# Changing a minibinder against an iron-containing alcohol dehydrogenase

The target is an iron-containing alcohol dehydrogenase from Alphaproteobacteria.

Target sequence: MARKLASIIVFAAHIEYHLERALWVLEEIDPRGIRPTTDAKPISELIAMLASHAAGIADEKVRGLLETWCHAARSGFSLRHDIAHGVSLKMQTTLFFLRNPRWQGEVRKREFSKFHCDVSILEMIRASMATLLRIIGTISENKTRLADIANPLALSALREARSTLGEFADRFYNPTFEKY

Starting binder: MSEAERARAQAENIGLDAYFLQKANRVKLLHLRAKRRREGGDKDGEEKLVEDARETVKEAIEMVSALLPPEEAAPLVDELNDLLDDFLDFAASG

The predicted pose of the binder on its target:
Amino acid sequence: MARKLASIIVFAAHIEYHLERALWVLEEIDPRGIRPTTDAKPISELIAMLASHAAGIADEKVRGLLETWCHAARSGFSLRHDIAHGVSLKMQTTLFFLRNPRWQGEVRKREFSKFHCDVSILEMIRASMATLLRIIGTISENKTRLADIANPLALSALREARSTLGEFADRFYNPTFEKY
Amino acid sequence: MSEAERARAQAENIGLDAYFLQKANRVKLLHLRAKRRREGGDKDGEEKLVEDARETVKEAIEMVSALLPPEEAAPLVDELNDLLDDFLDFAASG
């Protein structure tokens, strides 16, 4: 269990590293000379930059690859945030990650959240993050054409990763934790 | 084999590995959803998810068998069938 949690955190860090470099490749940015537009940006903004780049791509398979990747990544980093910043509670074989609600003025910025998982759920999340890393890493290496990366097997794998990460990132507030 | 052909083959192999892992995950995810449907008393929803898992495994076996030599495909096929068998055992226990 702890090993899979650690892998998810490490994969997220590598994904962020390679996403920034992939944006340099796709936007033809030379980071050596001028501060790149990606510098010091949070992961949510980097994902938005990739989605914006994807919107301008004519090849539907390449556009679909990048758009699906971005949707999956948003869910994956939401789960990473819960794991990294949640208060963990272990009950038998199940982990719970709890986060207090947050407010901005009178508007609820974030609901109280609970993410719960076992070893099997953690493995599904880990494998989905690994899929995201493999694809973004291949793009950042700039040795394979995007059209060749956007093959039917990769597109299918990404759609499933989006579904898996989305399934576990989608949660409802549960007031039963008032006594914790 | 040209460098471009080698690069395409590597990209396709990377895609096949990811494809297999994610199809295995889909079977596990359908199994979890089926457990939730049973807890909610939705027998029709549970049975639909079992059929979805059968279709997923059939499609994945056809794909890995078409793209790999038999000796390389066999362990992947066995893993997919094991996942499906676990789900079918659950379905039969209800």

All structures and binding changes described here are computational predictions, not experimental observations.

## 1. Positions 14 and 25

Changing the binder from I to E at position 14 and N to S at position 25 makes computed binding go down. I14 rests against target R134, whereas E14 lies by target N151 and L153, and binder D17 loses its salt bridge to R134. The shorter S25 still touches target M124 but no longer hydrogen-bonds to its backbone. Either change could be responsible, and the starting design remains the template.

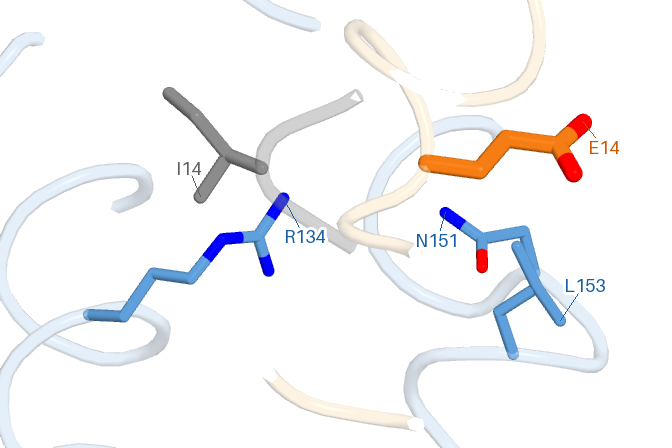
I to E at position 14 near target R134, N151 and L153, with the old binder overlaid on the new pose, the old side chain gray, the new one orange and target residues blue. Only one of the repeated predictions is pictured each time, with dashes for its possible hydrogen bonds; the text follows the consensus of the predictions, so the two can differ.

## 2. Positions 18 and 19

A to G at position 18 with Y to N at position 19 is strongly disfavored by the calculation. In the template, A18 only grazes the target, while Y19 lies against target L153 and S156. The variant has no reliable pose. Losing the aromatic ring may cost packing, and glycine may loosen the binder's first helix.

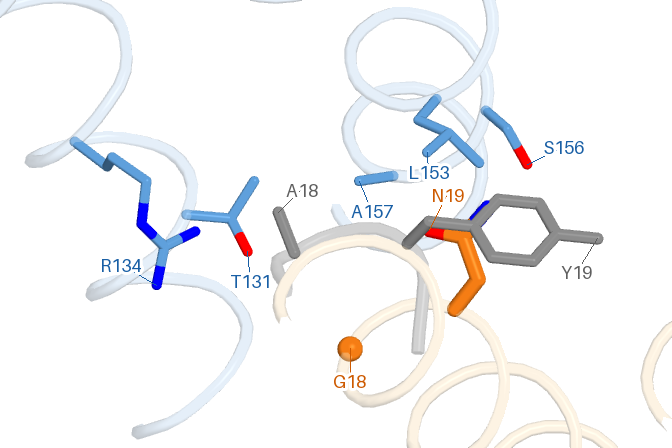
A to G at position 18 and Y to N at position 19, with target T131, R134, L153, S156 and A157.

## 3. Positions 22 and 33

Q to L at position 22 and R to Q at position 33 give a much poorer predicted binder. Q22 hydrogen-bonds to target T131 and the backbone of A127 and A161; leucine fills the same site but cannot make these bonds. Q33 replaces the salt bridge to target E167 with a hydrogen bond, and binder N25 loses its bond to the target M124 backbone. The lost polar interactions plausibly outweigh a new contact between binder L29 and M124.

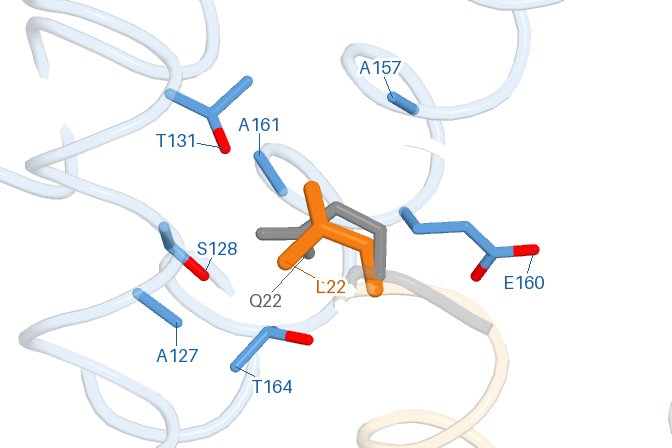
Q to L at position 22, among target A127, T131, A157, E160 and A161.

## 4. Positions 19 and 22

With Y to Q at position 19 and Q to L at position 22, computed binding goes down sharply. No dependable pose emerges. The pair removes both the ring that covers target L153 and S156 and the amide that bonds to target T131, so the cost cannot be assigned to either alone.

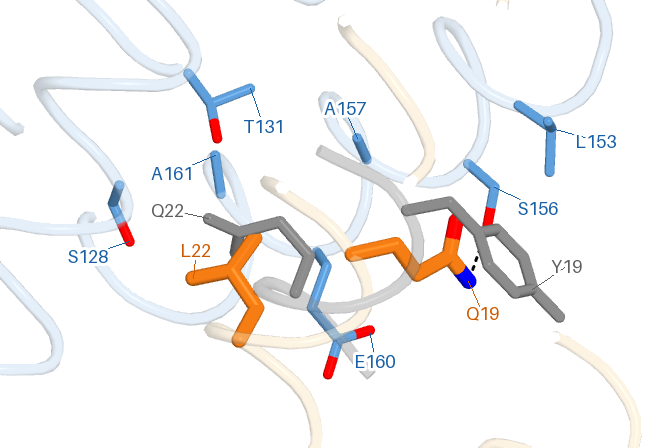
Y to Q at position 19 and Q to L at position 22, with target T131, L153, S156 and E160.

## 5. Position 14

I to V at position 14 leaves computed binding about the same. Valine, one carbon smaller, keeps the contact with target R134. Elsewhere, binder A11 gains a backbone hydrogen bond to target N151, and binder L29 and L32 reach target M124 and I121, respectively. Binder K23 loses its salt bridge to target E160, which may offset these gains. The change is not kept.

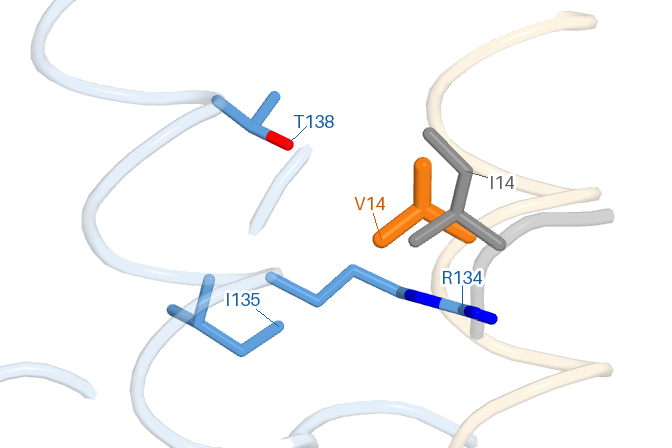
I to V at position 14, beside target R134, I135 and T138.

## 6. Positions 22 and 33

Q to E at position 22 with R to K at position 33 is predicted to boost binding. E22 gives up glutamine's bonds to the target backbone, keeps the bond to target T131 and adds one to S128. A carboxylate is a good acceptor for such hydroxyl groups. K33 preserves the salt bridge to target E167 and also packs against it. The A11 and L32 contacts of step 5 reappear. Neither change is tested alone, and both enter the template.

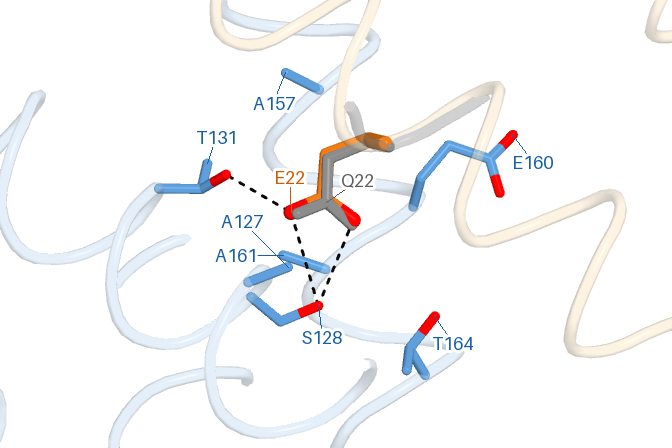
Q to E at position 22, among target S128, T131, A157, E160 and A161.

## 7. Positions 22 and 33

E to D at position 22 with K to R at position 33 underperforms in silico by a wide margin. Aspartate keeps the charge and the bond to target T131 but loses contact with target S128 and A161, suggesting that reach matters. R33 retains the salt bridge to target E167 without lysine's packing. Binder A11 also loses its bond to target N151.

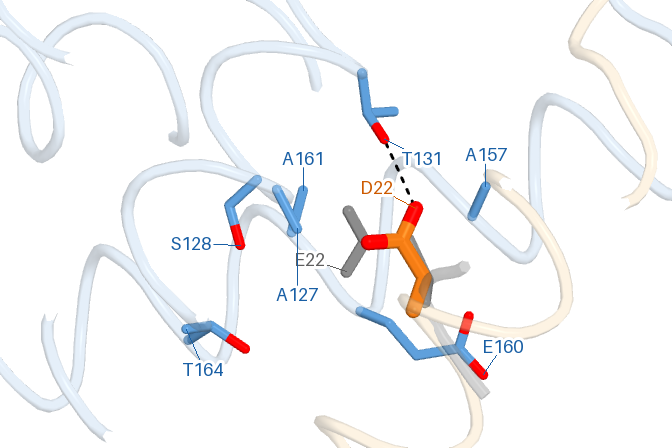
E to D at position 22, with target S128, T131, A157, E160 and A161.

## 8. Positions 22 and 29

E to D at position 22 and L to I at position 29 are predicted to diminish binding greatly. Template L29 sits against target M124 and F168, but the variant cannot be placed with confidence. Aspartate is a suspect because it also appears in step 7, although isoleucine's branching near the backbone could disturb the fit too.

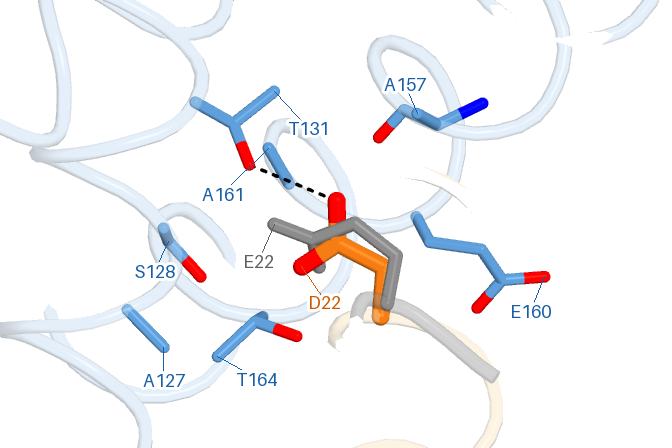
E to D at position 22, near target A127, S128, T131 and T164.

## 9. Positions 22 and 29

The calculation strongly disfavors E to A at position 22 with L to E at position 29. Without a trustworthy pose, only the old contacts offer clues. Alanine cannot bond to the hydroxyls of target S128 and T131, and E29 would bring a charge to the nonpolar surface of target M124 and F168.

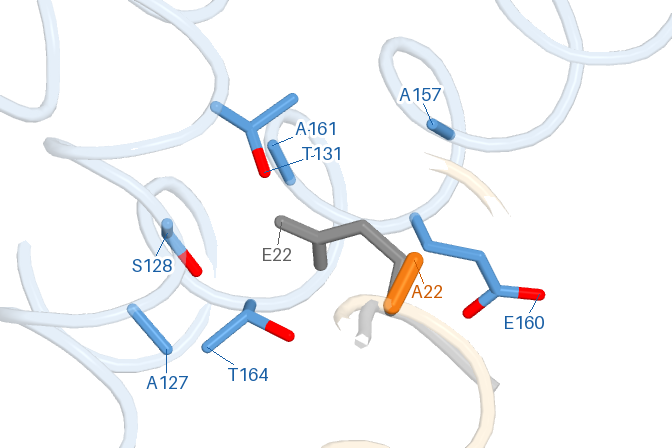
E to A at position 22, among target S128, T131, A157 and A161.

## 10. Positions 8 and 32

R to K at position 8 with L to E at position 32 performs about as well as the template in silico. K8 touches target D148 as arginine does. E32 leaves target I121 and F168 for M124 and comes close to the like charge of target D118, while binder K23 loses its salt bridge. These contacts look less favorable and do not explain the neutral result. The template stays as it is.

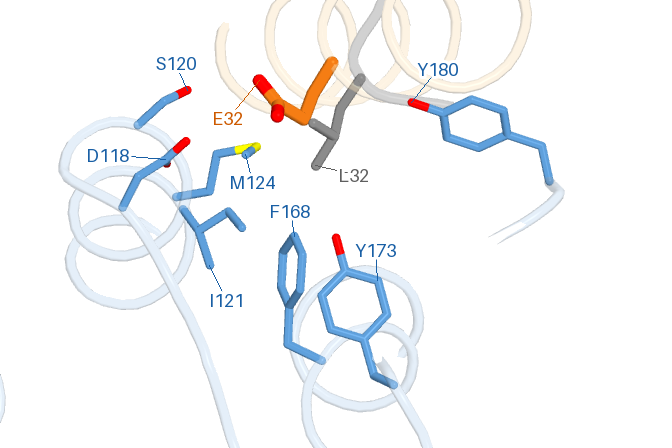
L to E at position 32, with target D118, I121, M124 and F168.

## 11. Positions 16 and 22

L to V at position 16 and E to Y at position 22 yield a far poorer predicted binder. Its placement on the target is uncertain. Valine may fall short of target L153, which L16 touches, and tyrosine may be too bulky for the site by target S128 and T131.

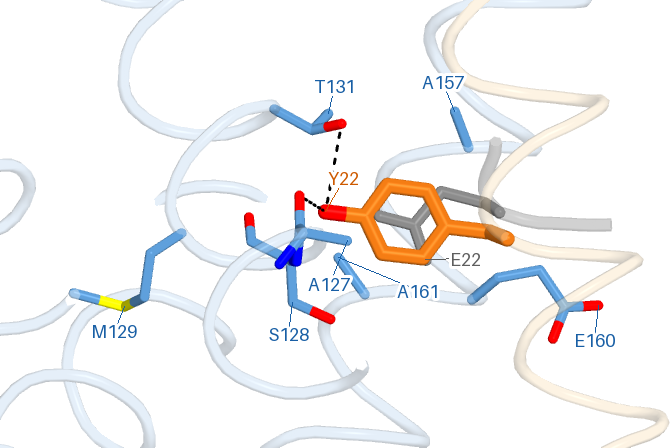
E to Y at position 22, among target S128, T131, A157, E160 and A161.

## 12. Position 12

With E to L at position 12, computed binding goes up. E12 makes only glancing contact with target N151 and L153, whereas L12 settles against N151. The gain belongs to this single change, probably because leucine adds packing where a charged group contributes little. L12 joins the template.

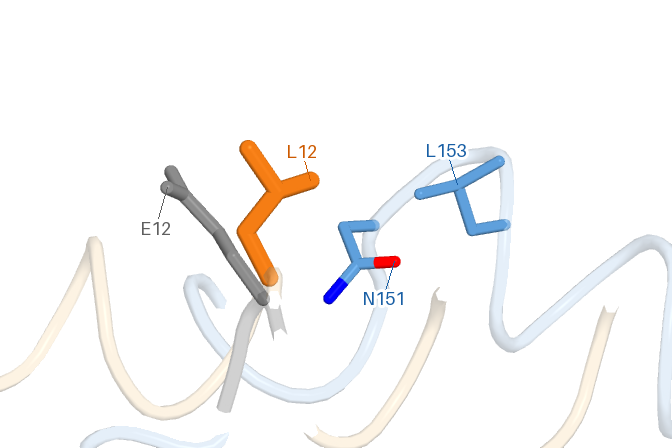
E to L at position 12, beside target N151 and L153.

## 13. Position 29

L to Y at position 29 is heavily disfavored by the calculation. Tyrosine keeps the contacts with target M124 and F168 and adds a hydrogen bond to target E167. However, binder K28, L32 and K33 lose their packing against M124, F168 and E167, respectively. The larger ring seems to make its own contacts at its neighbors' expense.

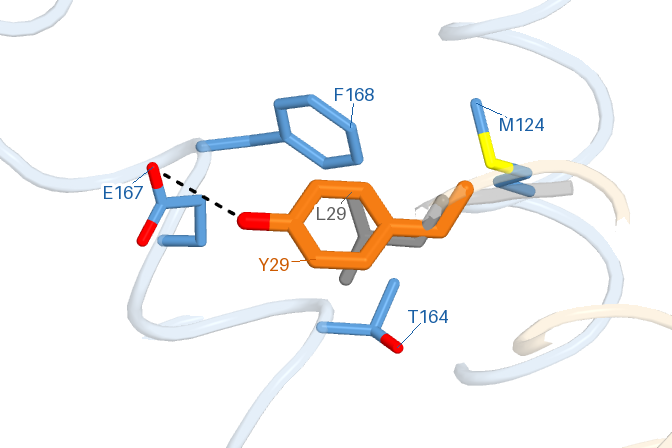
L to Y at position 29, with target M124, T164, E167 and F168.

## 14. Positions 14 and 21

I to V at position 14 with L to T at position 21 outperforms the template in silico. V14 still touches target R134 and T21 still touches target A127, so the contacts leave the gain unexplained. The neutral result for valine in step 5 points toward threonine, but that comparison uses an earlier template. Both changes are carried forward.

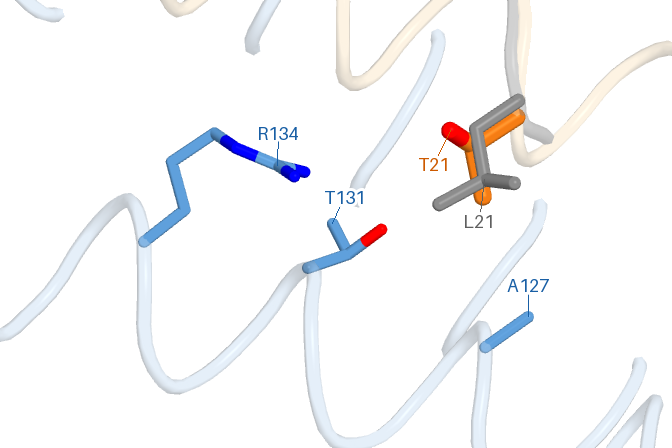
L to T at position 21, near target A127, T131 and R134.

## 15. Positions 25 and 28

N to L at position 25 and K to Y at position 28 send computed binding steeply down. N25 hydrogen-bonds to target S128 and the M124 backbone, while leucine offers only packing, against target M124 and A127. Y28 gains a bond to target S120, but binder T21, E22 and L32 each lose some packing. As in step 1, removing asparagine's bonds may be costly, though neither step isolates it. Neither change is kept.

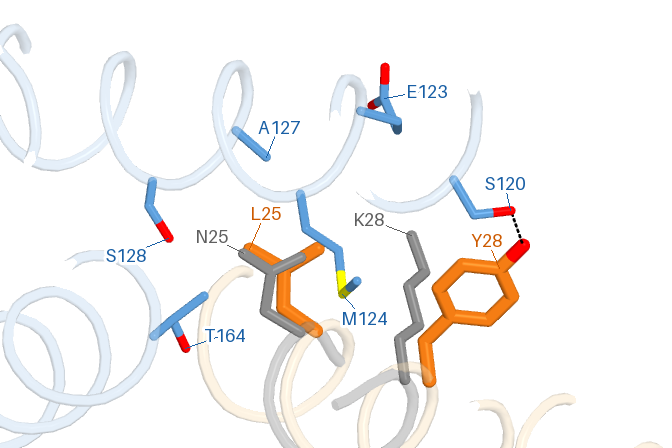
N to L at position 25 and K to Y at position 28, with target S120, M124, A127 and S128.

## The final design

The template from step 14 is the best overall and a far better predicted binder than the start. It carries E to L at position 12, I to V at 14, L to T at 21, Q to E at 22 and R to K at 33, and its interface is modelled with confidence.

Final binder: MSEAERARAQALNVGLDAYFTEKANRVKLLHLKAKRRREGGDKDGEEKLVEDARETVKEAIEMVSALLPPEEAAPLVDELNDLLDDFLDFAASG

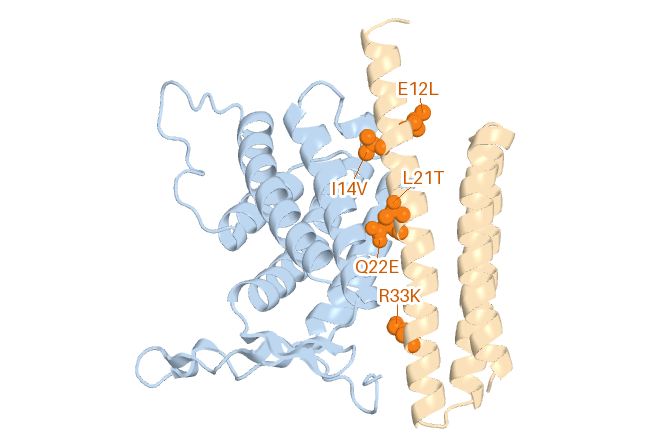
The whole final complex, with the target pale blue, the binder pale orange and side chains that differ from the start as orange spheres.

## What this target wants from a binder

The predictions favor an interface carried by the binder's first helix, with a polar center. There, binder E22 reaches target S128 and T131, and binder N25 bonds to target S128 and the M124 backbone.

Packing flanks this center. On one side, binder L12 meets target N151, while binder L16 and Y19, joined by M63 and L67 of the second helix, gather around target L153. On the other, binder L29 and L32 cover target F168, with position 32 appearing the more tolerant. The compact V14 and T21 are favored as a pair, and the binder's positive K23, K33 and R36 complement target E160 and E167.

The calculation argues against tyrosine at position 29. With the caution that paired changes require, it also argues against shorter, nonpolar or aromatic side chains at position 22, and against giving up the ring at 19 or the amide at 25.